User: A lysine, the only one in the site, sits partway along a strand of my target, a FAS1-like dehydratase domain-containing protein from Clostridia.

The target is: MLCKELIGRESEPIPLKIRIEEVRRFAEAIGVRFDNQVPVTFVGTLLQANIPGIQLSIPGTIHGEQKITYYRPLNVGDSLTYKKKIKDIYERSGRSGIKTFVELETTGYDLAGELVFSSTSVLIAPSKEDGK

The starting nanobody is: EVQLVESGGGLVQAGGSLRLSCAASGFTFSITQMDWYRQAPGKQRVVVASITSSGNTYYSNSVKGRFTISRDNAKNTVYLQMNSLKPEDTAVYYCAAITQESPNTVIQYWGQGTQVTVSS

The two are predicted to dock like this:
């Protein structure tokens, strides 16, 4: 199901409220001080948006690297909207055969429409068996 | 190239134990904080445990007292000992590492995940 025709597909906008209890639990579990600013990796937990024609939660999908850039800090109480977009789909040869990579972009905006964060994630589809 | 490979998942009855392992390569493991996350079907990925390069450990409240994170820098491996397992612990468990690329940009690396299923 992963083909280059899917490049450019986007999720619906997803509302996100930065709630104090969720941030506190996250900060405690990673050993950082809880304050008004949200820990930098909290955004990485936002992985569940649907993208038409792509099942991103299938077993065996490898979640590679995730790069997160902030244009301003996220704060407790912020209301945002984010979308996920397929930026690229490509193949690379590895030691265990050909692997398909999906590059996802997540962009988050505040209610005034200003960009707050962007994130690029790389997913690796389940390995294909040779000769089958 | 950074790789994180989890293993040790499986099916276990409530009250049982499992030990997860994560083999790491492609970065300097001994100076890197390592985390375990989990993701139940249809839910967001949540952090369950963290261990710093110096060995300090941190846990979510849902697993405190039941799970123990540890590391072996000679083997570039992080572990999660899971005791007193509950059906609510059923999830795919992911190993993760974070690096700072610049003051406003971080990179988080993820493993492939290992399935843990706790039957009642």
């Amino acid at each position: 199901m992963l083909c280059k025709e899917l490049i450019g597909r986007e999720s619906e906008p997803i509302p996100l409220k930065i709630r104090i209890e969720e941030v506190r639990r996250f900060a405690e579990a990673i050993g950082v001080r809880f304050d008004n600013q949200v820990p930098v990796t909290f955004v990485g937990t936002l992985l569940q948006a649907n993208i038409p024609g792509i099942q991103l939660s299938i077993p065996g999908t490898i979640h590679g690297e995730q790069k997160i850039t902030y244009y301003r800090p996220l704060n407790v109480g912020d209301s945002l909207t984010y979308k996920k977009k397929i930026k690229d789909i490509y193949e690379r040869s590895g030691r265990s055969g050909i692997k398909t990579f999906v590059e996802l972009e997540t962009t988050g905006y505040d209610l005034a429409g200003e960009l707050v964060f962007s994130s690029t994630s790389v997913l690796i589809a389940p390995s294909k068996e040779d000769g089958k | 190239e950074v790789q994180l490979v989890e293993s040790g998942g499986g099916l276990v009855q409530a009250g049982g134990s499992l030990r997860l392992s994560c083999a790491a390569s492609g970065f300097t493991f001994s100076i890197t904080q390592m985390d375990w996350y989990r993701q139940a079907p249809g839910k967001q990925r949540v952090v369950v445990a963290s261990i710093t390069s110096s060995g300090n450990t941190y846990y979510s409240n849902s697993v405190k007292g039941r799970f123990t994170i540890s590391r072996d820098n000679a083997k570039n491996t992080v572990y999660l000992q899971m005791n007193s397992l509950k059906p609510e612990d059923t999830a795919v468990y992911y190993c993760a590492a974070i690096t700072q690329e610049s003051p406003n940009t971080v990179i988080q690396y993820w493993g492939q995940g290992t399935q843990v299923t706790v039957s009642s």

How do they meet?

Model: That lysine, Lys67, forms a salt bridge with the binder's Glu101. The binder's CDR3 loop runs alongside the strand, making backbone hydrogen bonds to target Gln66, Ile68 and Tyr70, while CDR2 and nearby framework cover a helix around target Ala29 and Ile30. Numbering is sequential along each chain and follows no antibody scheme. Every structure and binding effect discussed here is computed, not measured.

User: The opening round is Y58N+T105V. In the binder, Tyr58 of CDR2 rests on target Ile30 and Gly31, while Thr105 of CDR3 touches target Lys67 and hydrogen-bonds to Thr69. What happens?

Model: The modelled interaction gets stronger, and this design becomes the parent for further changes. Asn58 keeps the tyrosine's contacts, Val105 lies against target Lys67 and Thr69 without the hydrogen bond, and binder Tyr94 leaves target His63. Valine may suit the strand-like backbone, but neither change can be credited alone.

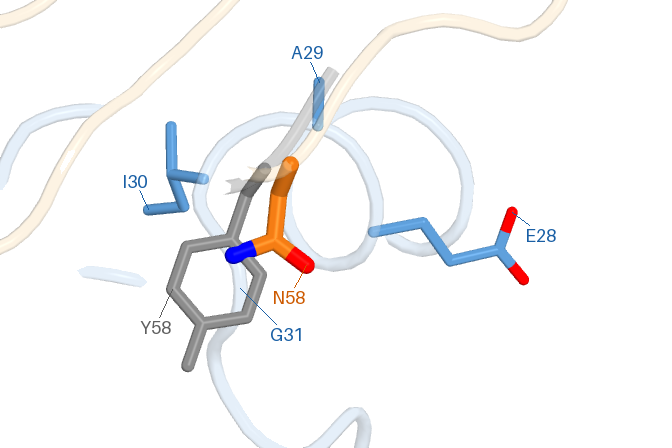
Y58N beside target Glu28, Ala29, Ile30 and Gly31, with the old side chain gray, the new one orange and the target's residues blue. These views use one predicted model apiece and draw its polar contacts as dashes; the text goes by what most predictions agree on, which may be fewer bonds.

User: What about Q108N? Binder Gln108, in CDR3, leans on target Thr41 and pairs with the backbone of Gln66.

Model: It is predicted to be neutral, so the parent stays. The shorter Asn108 keeps the pairing and adds a hydrogen bond to target Gln66, but no longer reaches Thr41, and binder Val106 loses its packing against target Ile68. These effects may cancel.

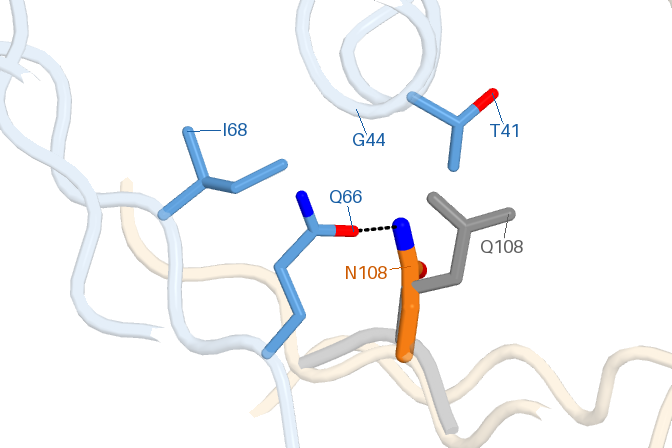
Q108N with target Thr41, Gly44, Gln66 and Ile68.

User: The binder's Asn58 sits against target Ile30 and Gly31, where the helix ends. How does N58K fare?

Model: It ranks lower than the parent. Lys58 touches target Ala29 and Gly31 but leaves Ile30. Binder Ser50 gains a backbone hydrogen bond to target Ala29, while binder Val106 eases off target Ile68. A long, charged side chain may fit poorly beside the nonpolar Ile30.

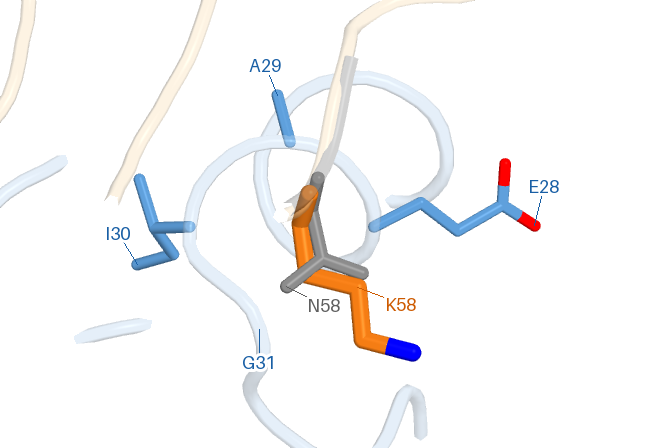
N58K near target Glu28, Ala29, Ile30 and Gly31.

User: And N58I, replacing the same asparagine over target Ile30 and Gly31?

Model: That brings a large predicted loss, and the binder cannot be placed with confidence. There are no reliable contacts to interpret, though hydrophobicity alone is apparently not what this position needs.

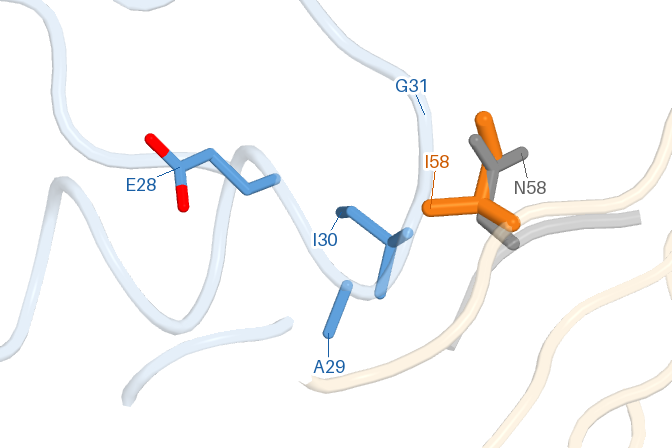
N58I near target Glu28, Ala29, Ile30 and Gly31.

User: In CDR2, Ser50 hydrogen-bonds to the target backbone at Ala29 and Ile30 and nestles against Ile30. Binder Val105 touches target Lys67 and Thr69. What does S50T+V105Y do?

Model: The design is less likely to bind, by the model. Thr50 still touches target Ile30 but loses the hydrogen bonds, while Tyr105 keeps the valine's partners. Binder Val106 and Ile107 lose their packing with target Ile68 and Glu65, respectively. Threonine's extra methyl may misalign its hydroxyl, although the tyrosine could also contribute.

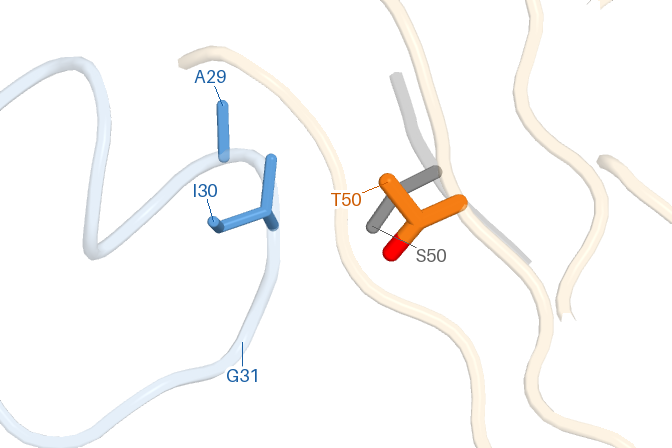
S50T with target Ala29, Ile30 and Gly31.

User: How about N104V+V105N? In CDR3, Asn104 lies against target Tyr70 and bonds to its backbone through both main chain and side chain. Val105 meets target Lys67 and Thr69.

Model: The ranking hardly moves, and the parent is kept. Val104 preserves the backbone pairing and packing with target Tyr70, without the side-chain bond. Asn105 trades packing for a hydrogen bond to target Thr69, and binder Val106 loosens from target Ile68. The surviving backbone pairing may explain the tolerance.

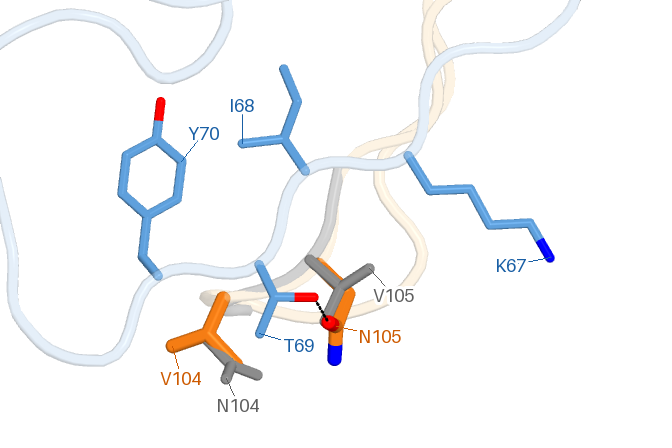
N104V+V105N along target Lys67, Ile68, Thr69 and Tyr70.

User: Further along CDR3, Val106 contacts target Val40 and Ile68, pairing with the latter's backbone, and Ile107 lies across target Glu65 and Lys67. What comes of V106Q+I107L?

Model: The pair is predicted to be deleterious. Gln106 holds on to target Ile68 but shifts from Val40 to Thr41, while Leu107 keeps the same neighbours. Binder Gln108 loses target Thr41, and framework Trp110 loses its hydrogen bond to target Gln66. A polar amide in a nonpolar spot is a plausible cause, though it is not tested alone.

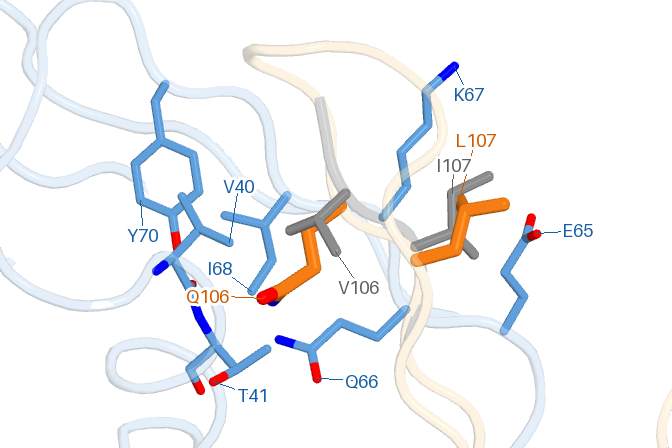
V106Q+I107L among target Val40, Thr41, Glu65, Lys67 and Ile68.

User: Also in CDR3, Ile98 touches target Thr41, and Tyr109 touches target Glu65. Where does I98L+Y109D land?

Model: Far below the parent, with no dependable model of the complex. Asp109 would bring a negative charge near target Glu65, so repulsion is a reasonable guess, but the reshaped side chain at binder position 98 may matter too.

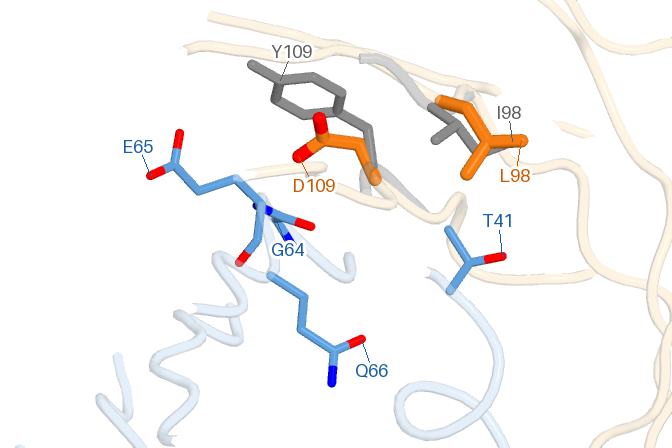
I98L+Y109D laid onto the parent's pose, with target Thr41, Gly64, Glu65 and Gln66.

User: What if binder Asn58, on target Ile30 and Gly31, takes the change N58T?

Model: The prediction is essentially unchanged, so asparagine stays. Thr58 keeps those contacts and hydrogen-bonds to the target backbone at Ala29 and Gly31, while binder Ser50 loses its bond to Ala29. Set beside lysine and isoleucine, this suggests that the helix end suits an uncharged side chain with a polar group.

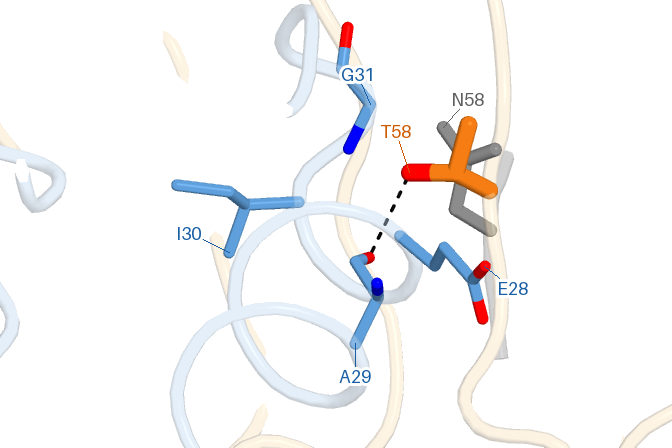
N58T near target Glu28, Ala29, Ile30 and Gly31.

User: V105F puts a ring where the binder's valine meets target Lys67 and Thr69. Does it matter?

Model: It ranks about level with the parent and is not adopted. Phe105 touches the same residues, so there seems to be room for a ring but little reward for it.

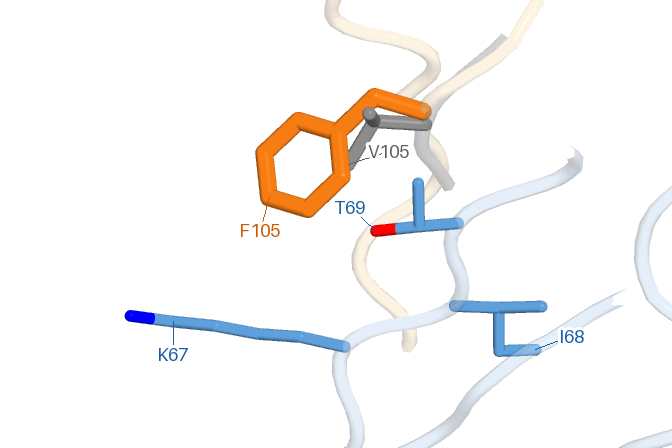
V105F beside target Lys67, Ile68 and Thr69.

User: E101L replaces the CDR3 glutamate that forms the salt bridge with target Lys67. What is the result?

Model: A predicted gain, and this design is the new parent. Leu101 makes no persistent contact with the target, so the contacts do not explain it. Exposed salt bridges often contribute little, because both charges are already well satisfied by water, which may be why this one is dispensable.

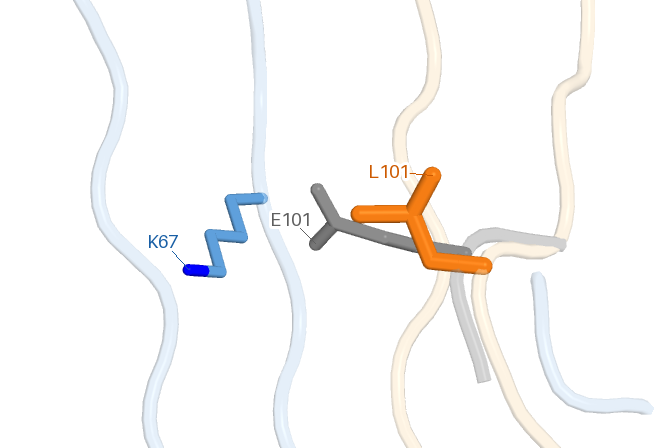
E101L with target Lys67.

User: Binder Tyr109 rests against target Glu65. How does Y109N compare?

Model: It ranks higher and is carried forward. Asn109 still touches target Glu65, while binder Ser50 loses its hydrogen bond to target Ala29. A small, neutral amide may sit more comfortably by the acid than a bulky ring, though no new contact confirms that.

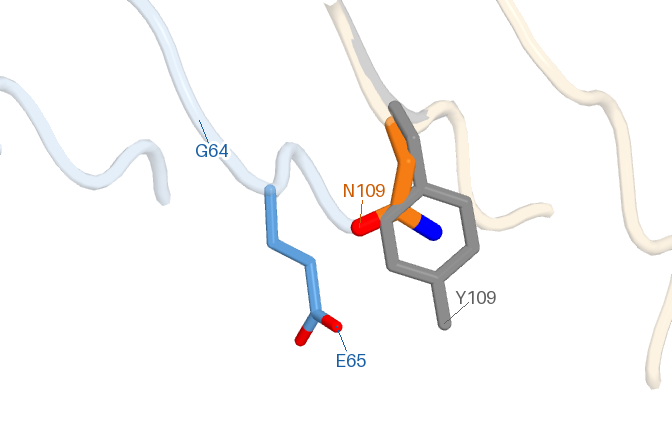
Y109N beside target Gly64 and Glu65.

User: Consider V106F+Q108Y. Binder Val106 touches target Val40 and Ile68, binder Gln108 touches target Thr41, and both pair with the strand's backbone. What follows?

Model: The modelled interaction gets much weaker, although the pairing survives. The Phe106 ring meets target Val40 and Tyr70 instead of Val40 and Ile68. Tyr108 hydrogen-bonds to the backbone of target Thr41 and contacts Thr41, Gly44, Gln66 and Ile68, while binder Asn109 leaves target Glu65. Two rings on the same face of a strand may crowd it, whatever contacts they add.

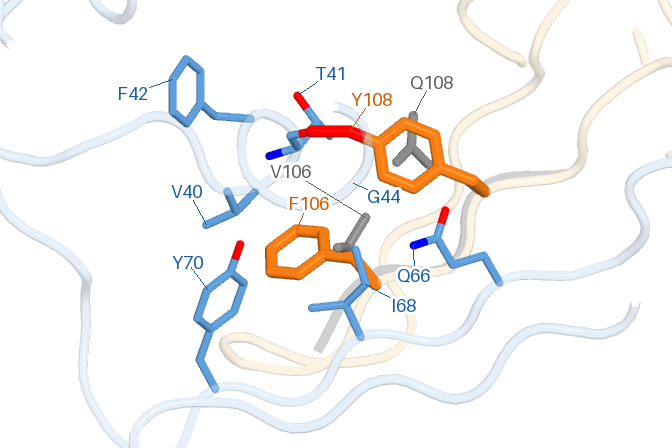
V106F+Q108Y among target Val40, Thr41, Gly44, Gln66, Ile68 and Tyr70.

User: And V105L, lengthening the binder valine that lies by target Lys67 and Thr69?

Model: By the model, this design is far less likely to bind, and its placement on the target is uncertain. Losing valine's branch near the backbone is not a sufficient reason, since phenylalanine also lacks it and is neutral in an earlier parent. The result remains unexplained.

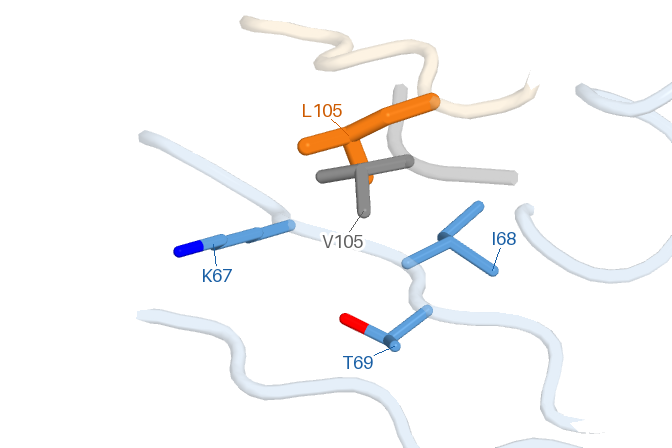
V105L overlaid on the parent's pose, with target Lys67, Ile68 and Thr69.

User: In CDR1, Gln33 only grazes target Ile30, while in CDR3, Asn109 contacts target Glu65. What does Q33Y+N109L give?

Model: A large predicted loss. Tyr33 just brushes target Ile30 and Thr41. Leu109 lies on target Gly64 and Glu65, and neighbouring binder Trp110 loses its backbone hydrogen bond to Gly64. This end of the pairing may be fraying, but either change could be responsible.

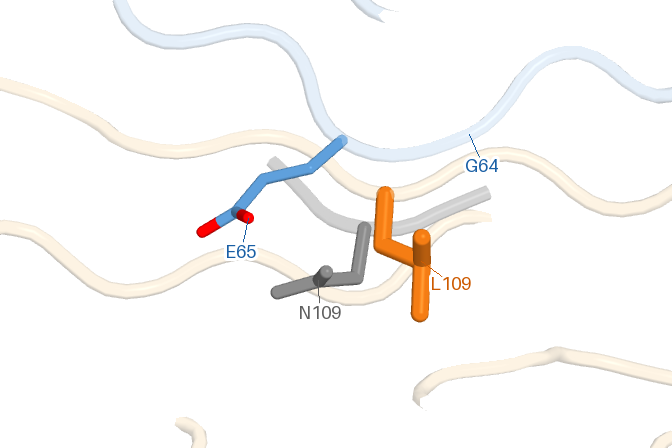
N109L beside target Gly64 and Glu65.

User: Gln100 of CDR3 makes only glancing contact with target Val40. What about Q100L?

Model: The modelled interaction holds steady, and the parent is retained. Leu100 is just as marginal against target Val40, probably too peripheral to bury much of its nonpolar surface.

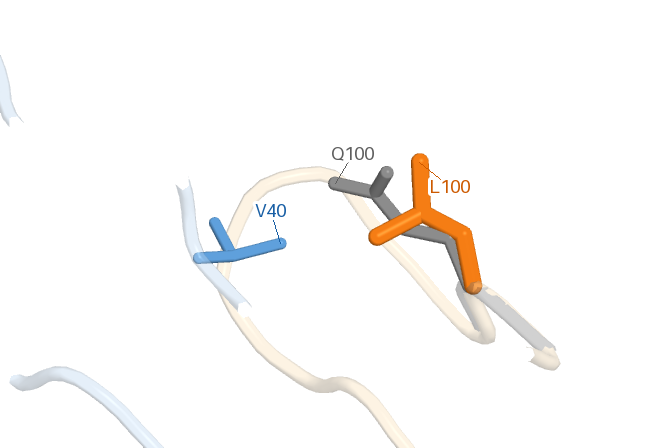
Q100L near target Val40.

User: Binder Asn104 lies against target Tyr70 and hydrogen-bonds to its backbone. How does N104T do?

Model: It is predicted to be strongly deleterious, and no trustworthy arrangement of the complex emerges. Losing the amide's hydrogen bond cannot be the whole story, because the similarly shaped valine is tolerated alongside V105N in an earlier round. The effect may depend on the surrounding sequence.

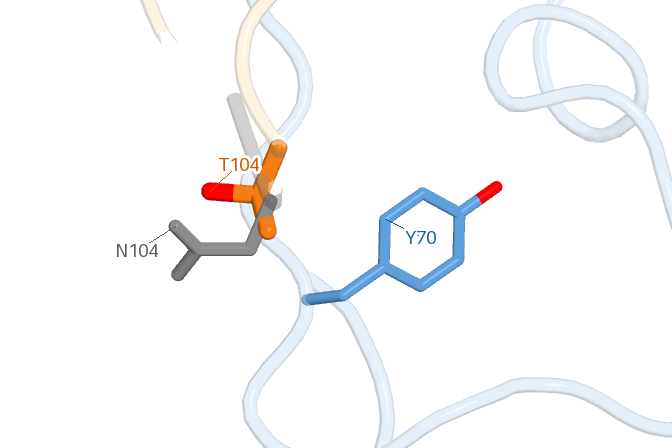
N104T with target Tyr70.

User: Binder Gln108 contacts target Thr41 and pairs with the backbone of Gln66. What happens with Q108M?

Model: The change is predicted to be beneficial and joins the parent. Met108 keeps both interactions, while framework Tyr37 loses contact with target Phe26. Methionine has similar reach and flexibility without the amide, which may suit the methyl group of target Thr41. That would fit with asparagine being too short to touch it and tyrosine possibly being too bulky.

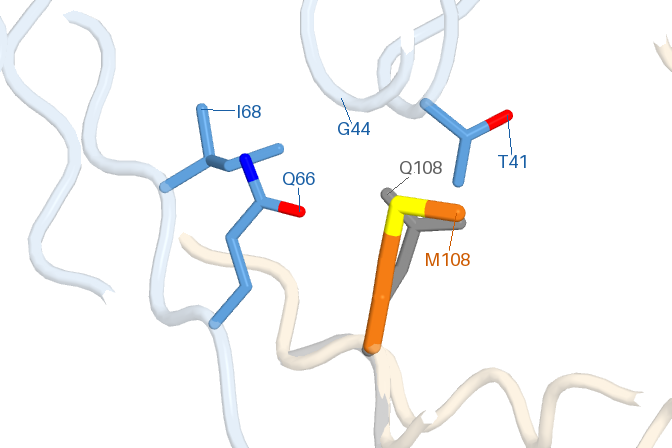
Q108M with target Thr41, Gly44, Gln66 and Ile68.

User: Which design is best overall?

Model: The one carrying Y58N+E101L+T105V+Q108M+Y109N. It ranks far higher than the start, and its interface is predicted with confidence.

Its sequence is: EVQLVESGGGLVQAGGSLRLSCAASGFTFSITQMDWYRQAPGKQRVVVASITSSGNTNYSNSVKGRFTISRDNAKNTVYLQMNSLKPEDTAVYYCAAITQLSPNVVIMNWGQGTQVTVSS

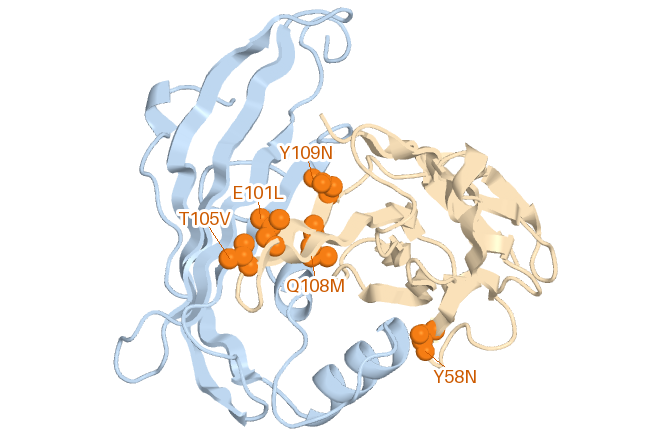
The whole final complex, with the target pale blue, the binder pale orange and the side chains that differ from the start as orange spheres.

User: What does this target want from a binder?

Model: The predictions favor a strand laid along the target's own, with binder positions 104, 106, 108 and 110 pairing with the backbone of target Tyr70, Ile68, Gln66 and Gly64. Moderately sized nonpolar side chains support it: Val106 on target Val40 and Ile68, Ile98 and Met108 on target Thr41, and Val105 and Ile107 along target Lys67, which appears to need no salt bridge. Asparagine suits binder positions 104 and 109, and framework Trp110 covers target His63.

At the helix, they favor binder Val47 against target Phe26, Ala29 and Ile30, with a small serine at binder position 50 and asparagine or threonine at 58.

In the binder, they argue against lysine or isoleucine at 58, threonine at 104 and leucine at 105. Less certainly, since these changes come only in pairs, they also disfavor threonine at 50, glutamine at 106, rings at both 106 and 108, and aspartate or leucine at 109.